The target is a BlaI/MecI/CopY family transcriptional regulator from Bacteroidales.

Target sequence: MPKLTEKEEEVMTFFWQNGRLAIRDVVALYPEPQPHFNTVSTYVHILEKKGYLTREKVGNSLAYSSAIDIEDYRKSTMKGVIRRFFDNSYMKIVSSFIKDEDISVDELKELIKIVEQNKEKK

Starting nanobody, numbered sequentially along the chain: QVQLVESGGGLVQAGGSLRLSCAASRSDVRILYWGWYRQAPGKQRELVADIFLKSFISYADSVKGRFTIARDNAKNTAYLQMNSLKPEDTAVYYCNAFALGGGLLILWGQGTQVTVSS

Computed backbone of the complex, before any changes:
Amino acid sequence: MPKLTEKEEEVMTFFWQNGRLAIRDVVALYPEPQPHFNTVSTYVHILEKKGYLTREKVGNSLAYSSAIDIEDYRKSTMKGVIRRFFDNSYMKIVSSFIKDEDISVDELKELIKIVEQNKEKK
Amino acid sequence: QVQLVESGGGLVQAGGSLRLSCAASRSDVRILYWGWYRQAPGKQRELVADIFLKSFISYADSVKGRFTIARDNAKNTAYLQMNSLKPEDTAVYYCNAFALGGGLLILWGQGTQVTVSS
Repeated sequence: MPKLTEKEEEVMTFFWQNGRLAIRDVVALYPEPQPHFNTVSTYVHILEKKGYLTREKVGNSLAYSSAIDIEDYRKSTMKGVIRRFFDNSYMKIVSSFIKDEDISVDELKELIKIVEQNKEKK
Repeated sequence: QVQLVESGGGLVQAGGSLRLSCAASRSDVRILYWGWYRQAPGKQRELVADIFLKSFISYADSVKGRFTIARDNAKNTAYLQMNSLKPEDTAVYYCNAFALGGGLLILWGQGTQVTVSS
């Protein structure tokens, strides 16, 4: 799953919180001063290319919806961190618990679940 | 709602030092990961240093030996000690955290400016 920049993540957060939005709706959700329409349009098209948004024709205009759930995005981001430090290895994660890395049993179970979900793709 | 609050940025002469801090606004969330990123004008945000759990640490090659990341779990705070600063270290520095607290949370601070004059 492609990584998001800070600005792209900000735009996606509007969609995760509000559902289907036209670009004008996204501009309206920013605090003042709001960005130009073309700036937001550029981010929306980048996010569509990255597979985070899908477009839909609503009447005579276009709207967009998230194609990737916020929880899946969060898990994918955490998988990236785990992969960098542990190579998605159950044994390295379990070894962290044994080495007293200040991790609880419940937290260890959460990390293993994240690795297990990725295992089928490797 | 959990917020990250950065502090410790500022203007410093080349060769000097700064210590950045990032504190979580609540103590009831478990932060597993802290990351420090930086973004200079016109450049992409880059990872500077991060720490996972107690002792899994990495540094960007450009800062190894000069910067040190640390965490204080009792205060839910991360630190970036920046020594031997160079003009090339000039950037907005952001802290990032991954937390567990009724689900997975990804948090970013608002950024703090670091300016290193020659």

Every structure and binding outcome here comes from a computer model, and none is measured.

## Candidate 1: CDR1 and CDR3

What does L32V+F98Y+L100P do to the starting nanobody, our first parent? L32 grazes the target, F98 rests against target T77, M78 and V81, and L100 against target E107 and E110.

Prediction: It is a poorer predicted binder. Y98 keeps the same partners, but P100 only brushes target E110, and binder K54 loses its hydrogen bond to target D100. Proline may lack leucine's reach.

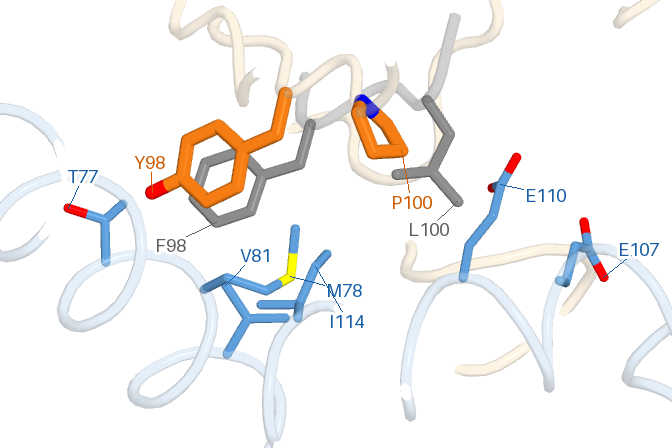
F98Y and L100P near target T77, M78, V81 and E110, with old side chains gray, new ones orange and target residues blue. Throughout, dashed lines are the polar contacts of just the one model drawn; the text goes by what most predictions agree on, which may be fewer bonds.

## Candidate 2: Charge and ring

How does R30N+F52M+I57M fare? R30 forms salt bridges with target D102 and E107. In CDR2, F52 sits among target M78, V81, F85, F86 and L111, while I57 skims F85.

Prediction: It scores far below the parent, with no reliable pose. Losing both a complementary charge and a well-nestled ring could explain this.

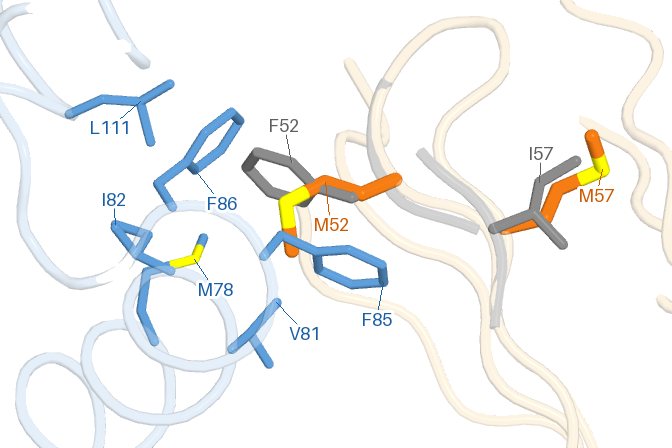
F52M and I57M laid onto the parent's pose, near target M78, V81, F85 and F86.

## Candidate 3: Two leucines and an isoleucine

What about L32K+L53D+I57G? L32 and I57 make glancing contacts, and L53 leans on target E101 and I103.

Prediction: A large predicted loss follows, and the model cannot place the binder confidently. D53 may be repelled by the target's acidic loop.

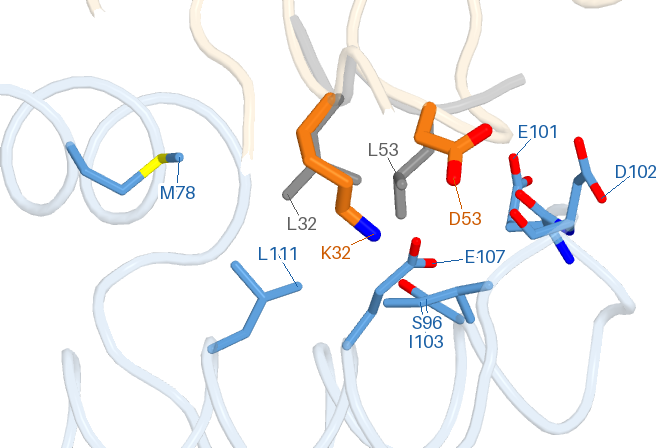
L32K and L53D laid onto the parent's pose, near target E101, D102, I103 and E107.

## Candidate 4: Two phenylalanines

Where does F52L+F56H+I106D land? F52 fills the hydrophobic patch, F56 meets target F85, F86, S96 and E101, and CDR3's I106 lies against target R74 and T77.

Prediction: It scores level with the parent, which stays. In a shifted pose, L52 retains target V81, F85 and F86, H56 hydrogen-bonds to target S96, and binder D106 meets target K3. New contacts probably offset lost ones.

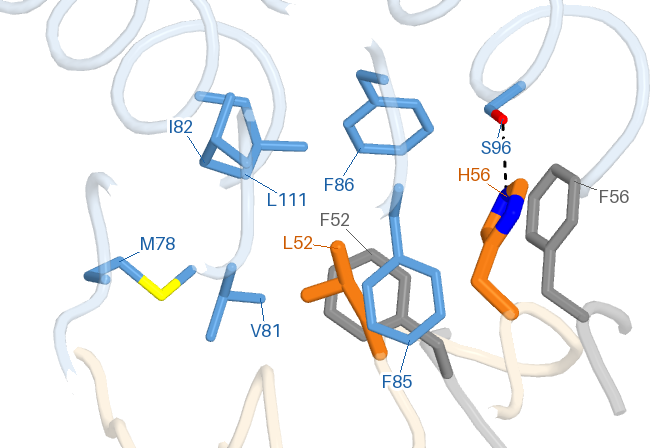
F52L and F56H near target V81, F85, F86 and S96.

## Candidate 5: Position 56

Does F56Y matter? It adds a hydroxyl to the ring touching target F85, F86, S96 and E101.

Prediction: It outperforms in silico and becomes the parent. Y56 has the same partners, so contacts do not explain the gain. A ring with a polar tip may suit this border between aromatic and polar residues.

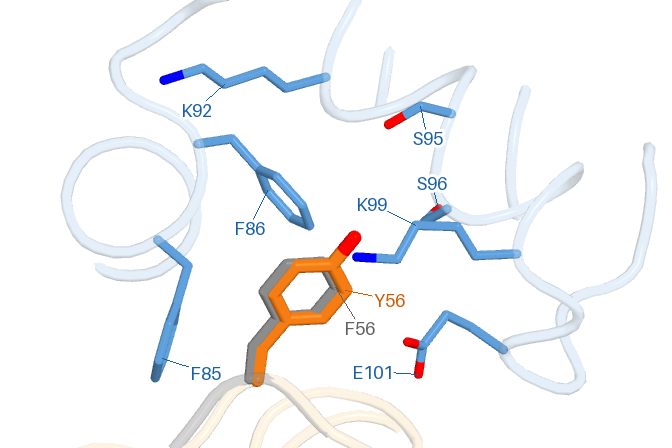
F56Y near target F85, F86, S96 and E101.

## Candidate 6: The end of CDR3

What comes of L104M+L105D+I106G? L104 touches target M78 and hydrogen-bonds through its backbone to target R74. L105 has no lasting contact, and I106 rests on target R74 and T77.

Prediction: A predicted gain makes this the new parent. The changed residues hardly engage the target, but the pose shifts and framework Y37 hydrogen-bonds to the backbone of target D72 and S76. A less bulky loop may let the framework settle closer.

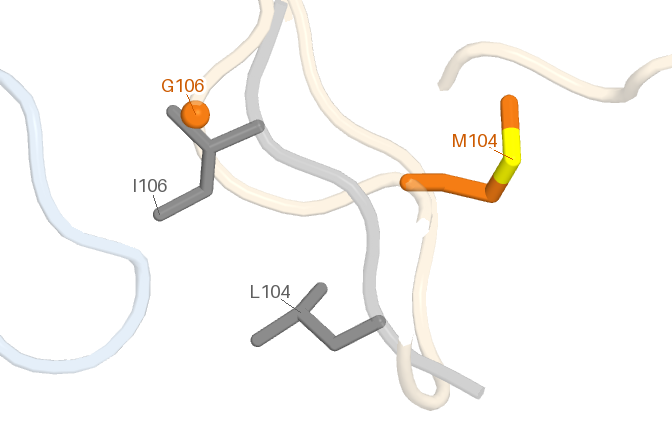
L104M and I106G, with the old binder laid onto the new pose and no target residue close enough to draw.

## Candidate 7: Position 32

How does L32S compare? This CDR1 leucine only grazes target E107.

Prediction: It is less likely to bind, by the model. S32 gains a hydrogen bond to target E107, but binder S58 loses one to target R84, perhaps an unfavorable trade.

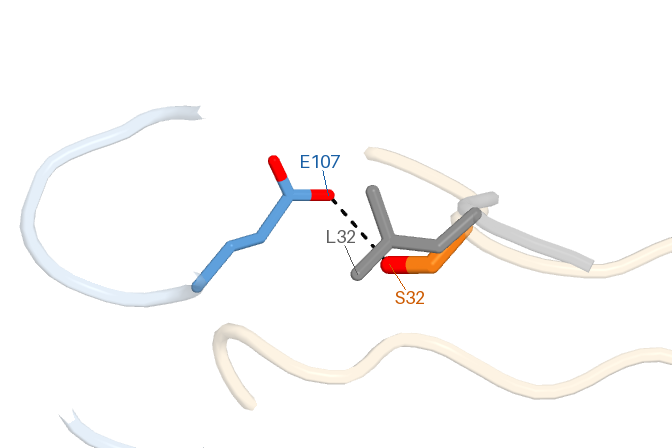
L32S beside target E107.

## Candidate 8: Position 101

What does G101K do? This CDR3 glycine has no persistent target contact.

Prediction: Predicted binding is about unchanged, and the parent stays. The lysine finds no stable partner either.

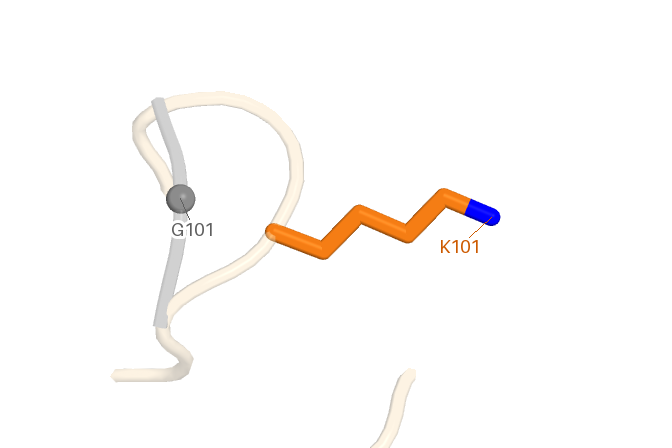
G101K, with no target residue near enough to show.

## Candidate 9: CDR2 and CDR3

What happens with K54Q+S55T+F98S? K54 and S55 hydrogen-bond to target E101, K54 also to the backbone of target D100, and F98 covers target T77, M78 and V81.

Prediction: It badly underperforms in silico, with no dependable pose. Serine probably leaves the hydrophobic surface uncovered, while the CDR2 changes may loosen the hold on the acidic loop.

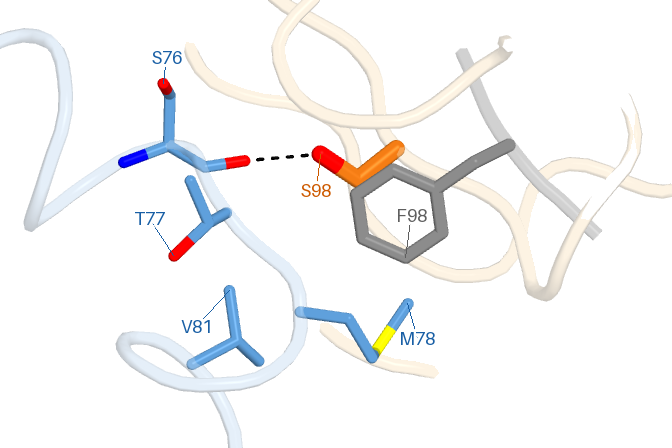
F98S near target T77, M78 and V81.

## Candidate 10: Position 28

Does D28G register? This CDR1 aspartate makes no regular contact with the target.

Prediction: It roughly ties with the parent and is not kept. G28 also stays out of the interface, consistent with a minor role.

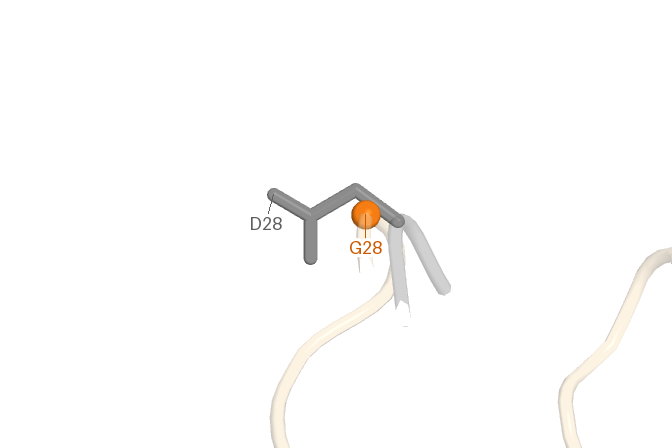
D28G, with no target residue within drawing range.

## Candidate 11: All three loops

How does R30D+F52Y+G106Y do? R30 pairs with target D102 and E107, F52 now contacts target V81, I82, F85 and F86, and G106 brushes target M1.

Prediction: It is a far poorer predicted binder, with no trustworthy pose. Plausibly, D30 repels the target's acids, Y52 buries a hydroxyl in a nonpolar patch, or Y106 crowds the interface.

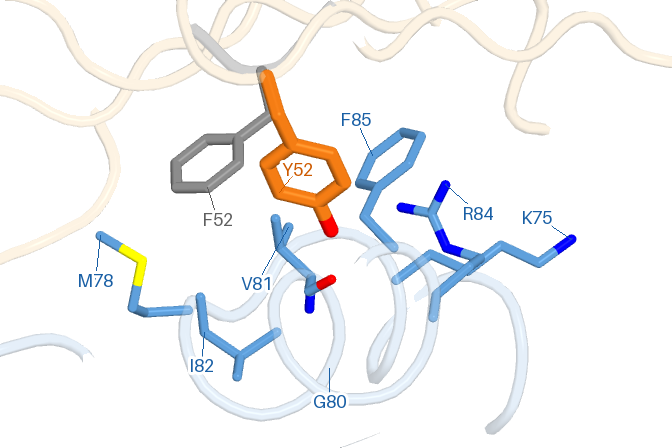
F52Y laid onto the parent's pose, near target V81, I82 and F85.

## Candidate 12: Arginine, phenylalanine, lysine

And R30S+F52Y+K54L? R30 bridges to target D102 and E107, F52 occupies the hydrophobic patch, and K54 holds target D100 and E101.

Prediction: The predicted loss is large, and no convincing pose emerges. Removing positive charges beside an acidic loop is a likely cause, though Y52 may contribute.

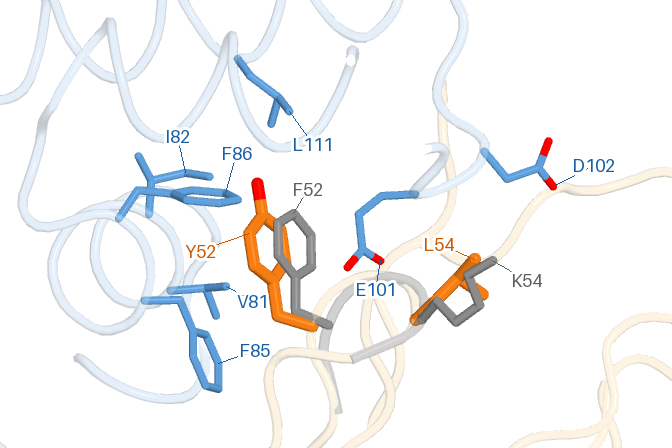
F52Y and K54L laid onto the parent's pose, near target V81, F85, F86 and E101.

## Candidate 13: CDR1 and CDR2

What follows from Y33G+D50E+K54T? Y33 touches target V81, D50 forms a salt bridge with target R84 and meets F85, and K54 grips the acidic loop.

Prediction: It is much less likely to bind, by the model, which leaves the pose uncertain. Glycine gives up the side chain covering target V81, but the blame cannot be assigned to one change.

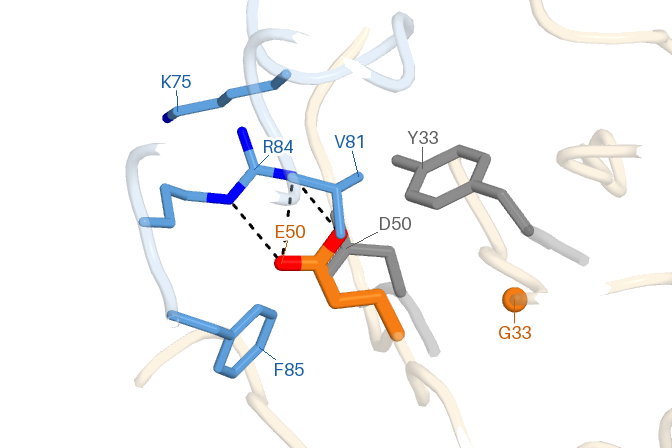
D50E and Y33G near target V81, R84 and F85.

## Candidate 14: Positions 32, 33 and 101

What does L32S+Y33M+G101K yield? L32 skims target E107, Y33 rests on target V81, and G101 has no steady partner.

Prediction: It scores above the parent and replaces it. S32 hydrogen-bonds to target E107, M33 reaches target S76 as well as V81, and K101 forms a salt bridge with target D106. Alone, L32S was a predicted loss and G101K neutral. Flexible methionine may let them engage productively, but Y33M is never tested alone.

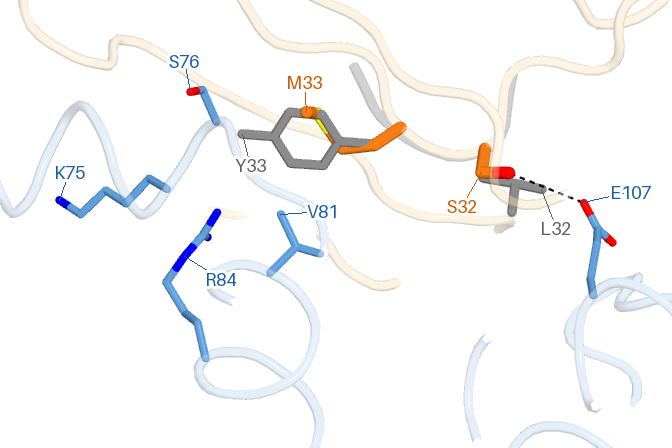
Y33M and L32S near target S76, V81 and E107.

## Candidate 15: Larger side chains

How does S58T+F98W+G103I perform? S58 hydrogen-bonds to target R84, F98 covers target T77, M78 and V81, and G103 grazes target M78.

Prediction: It falls far below the parent in silico. T58 keeps its bond, W98 gains one to the backbone of target S76, and I103 finds no lasting partner. Binder S32 loses its bond to target E107, so the added bulk may disturb the fit.

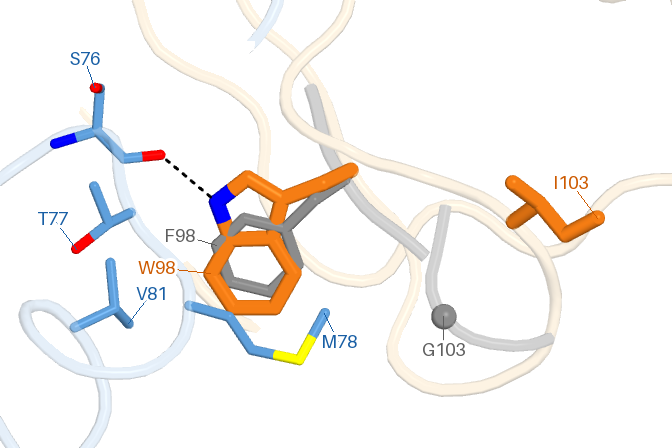
F98W and G103I near target S76, T77, M78 and V81.

## Candidate 16: Position 50

What does D50E do by itself? D50 pairs with target R84 and touches F85.

Prediction: The result is a predicted loss. E50 keeps both contacts, but binder S58 loses its hydrogen bond to target R84. The longer acid probably upsets their shared geometry.

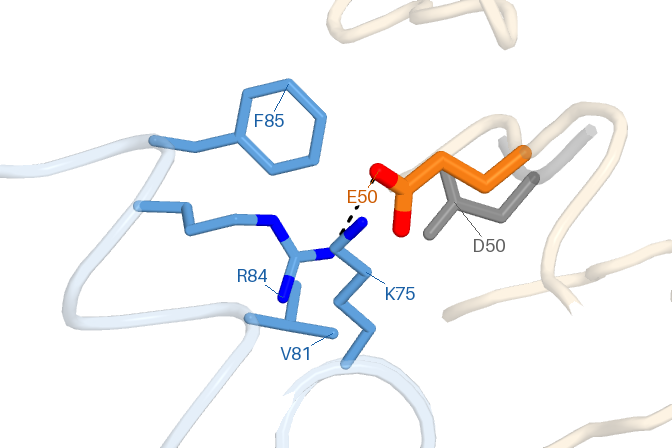
D50E near target R84 and F85.

## What the predictions favor

Candidate 14 is the best design, a far better predicted binder than the start. It carries L32S+Y33M+F56Y+G101K+L104M+L105D+I106G.

Final sequence: QVQLVESGGGLVQAGGSLRLSCAASRSDVRISMWGWYRQAPGKQRELVADIFLKSYISYADSVKGRFTIARDNAKNTAYLQMNSLKPEDTAVYYCNAFALKGGMDGLWGQGTQVTVSS

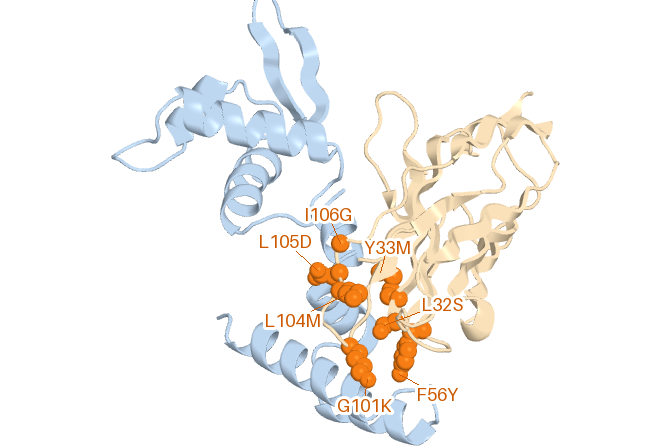
The final complex, with the target pale blue, the binder pale orange and side chains that differ from the start as orange spheres.

The predictions favor hydrophobic cover for target M78, V81, F85 and F86, supplied by binder M33, F52, Y56 and F98. Tyrosine beats phenylalanine at 56, and leucine at 52 is tolerated in one combination.

Around that core, they favor complementary polar groups. Binder R30, S32, K54, S55 and K101 face the target's acidic E101, D102, D106 and E107, while the short D50 and S58 share target R84. Glycine at binder 106 accompanies a pose in which framework Y37, Q44, R45 and L47 engage the target from S66 to S76.

They disfavor lengthening D50, and warn against combinations that remove R30 or K54, put tyrosine at 52, or replace F98. Those combinations all lose in silico, though no single change within them is shown to be sufficient for the full loss.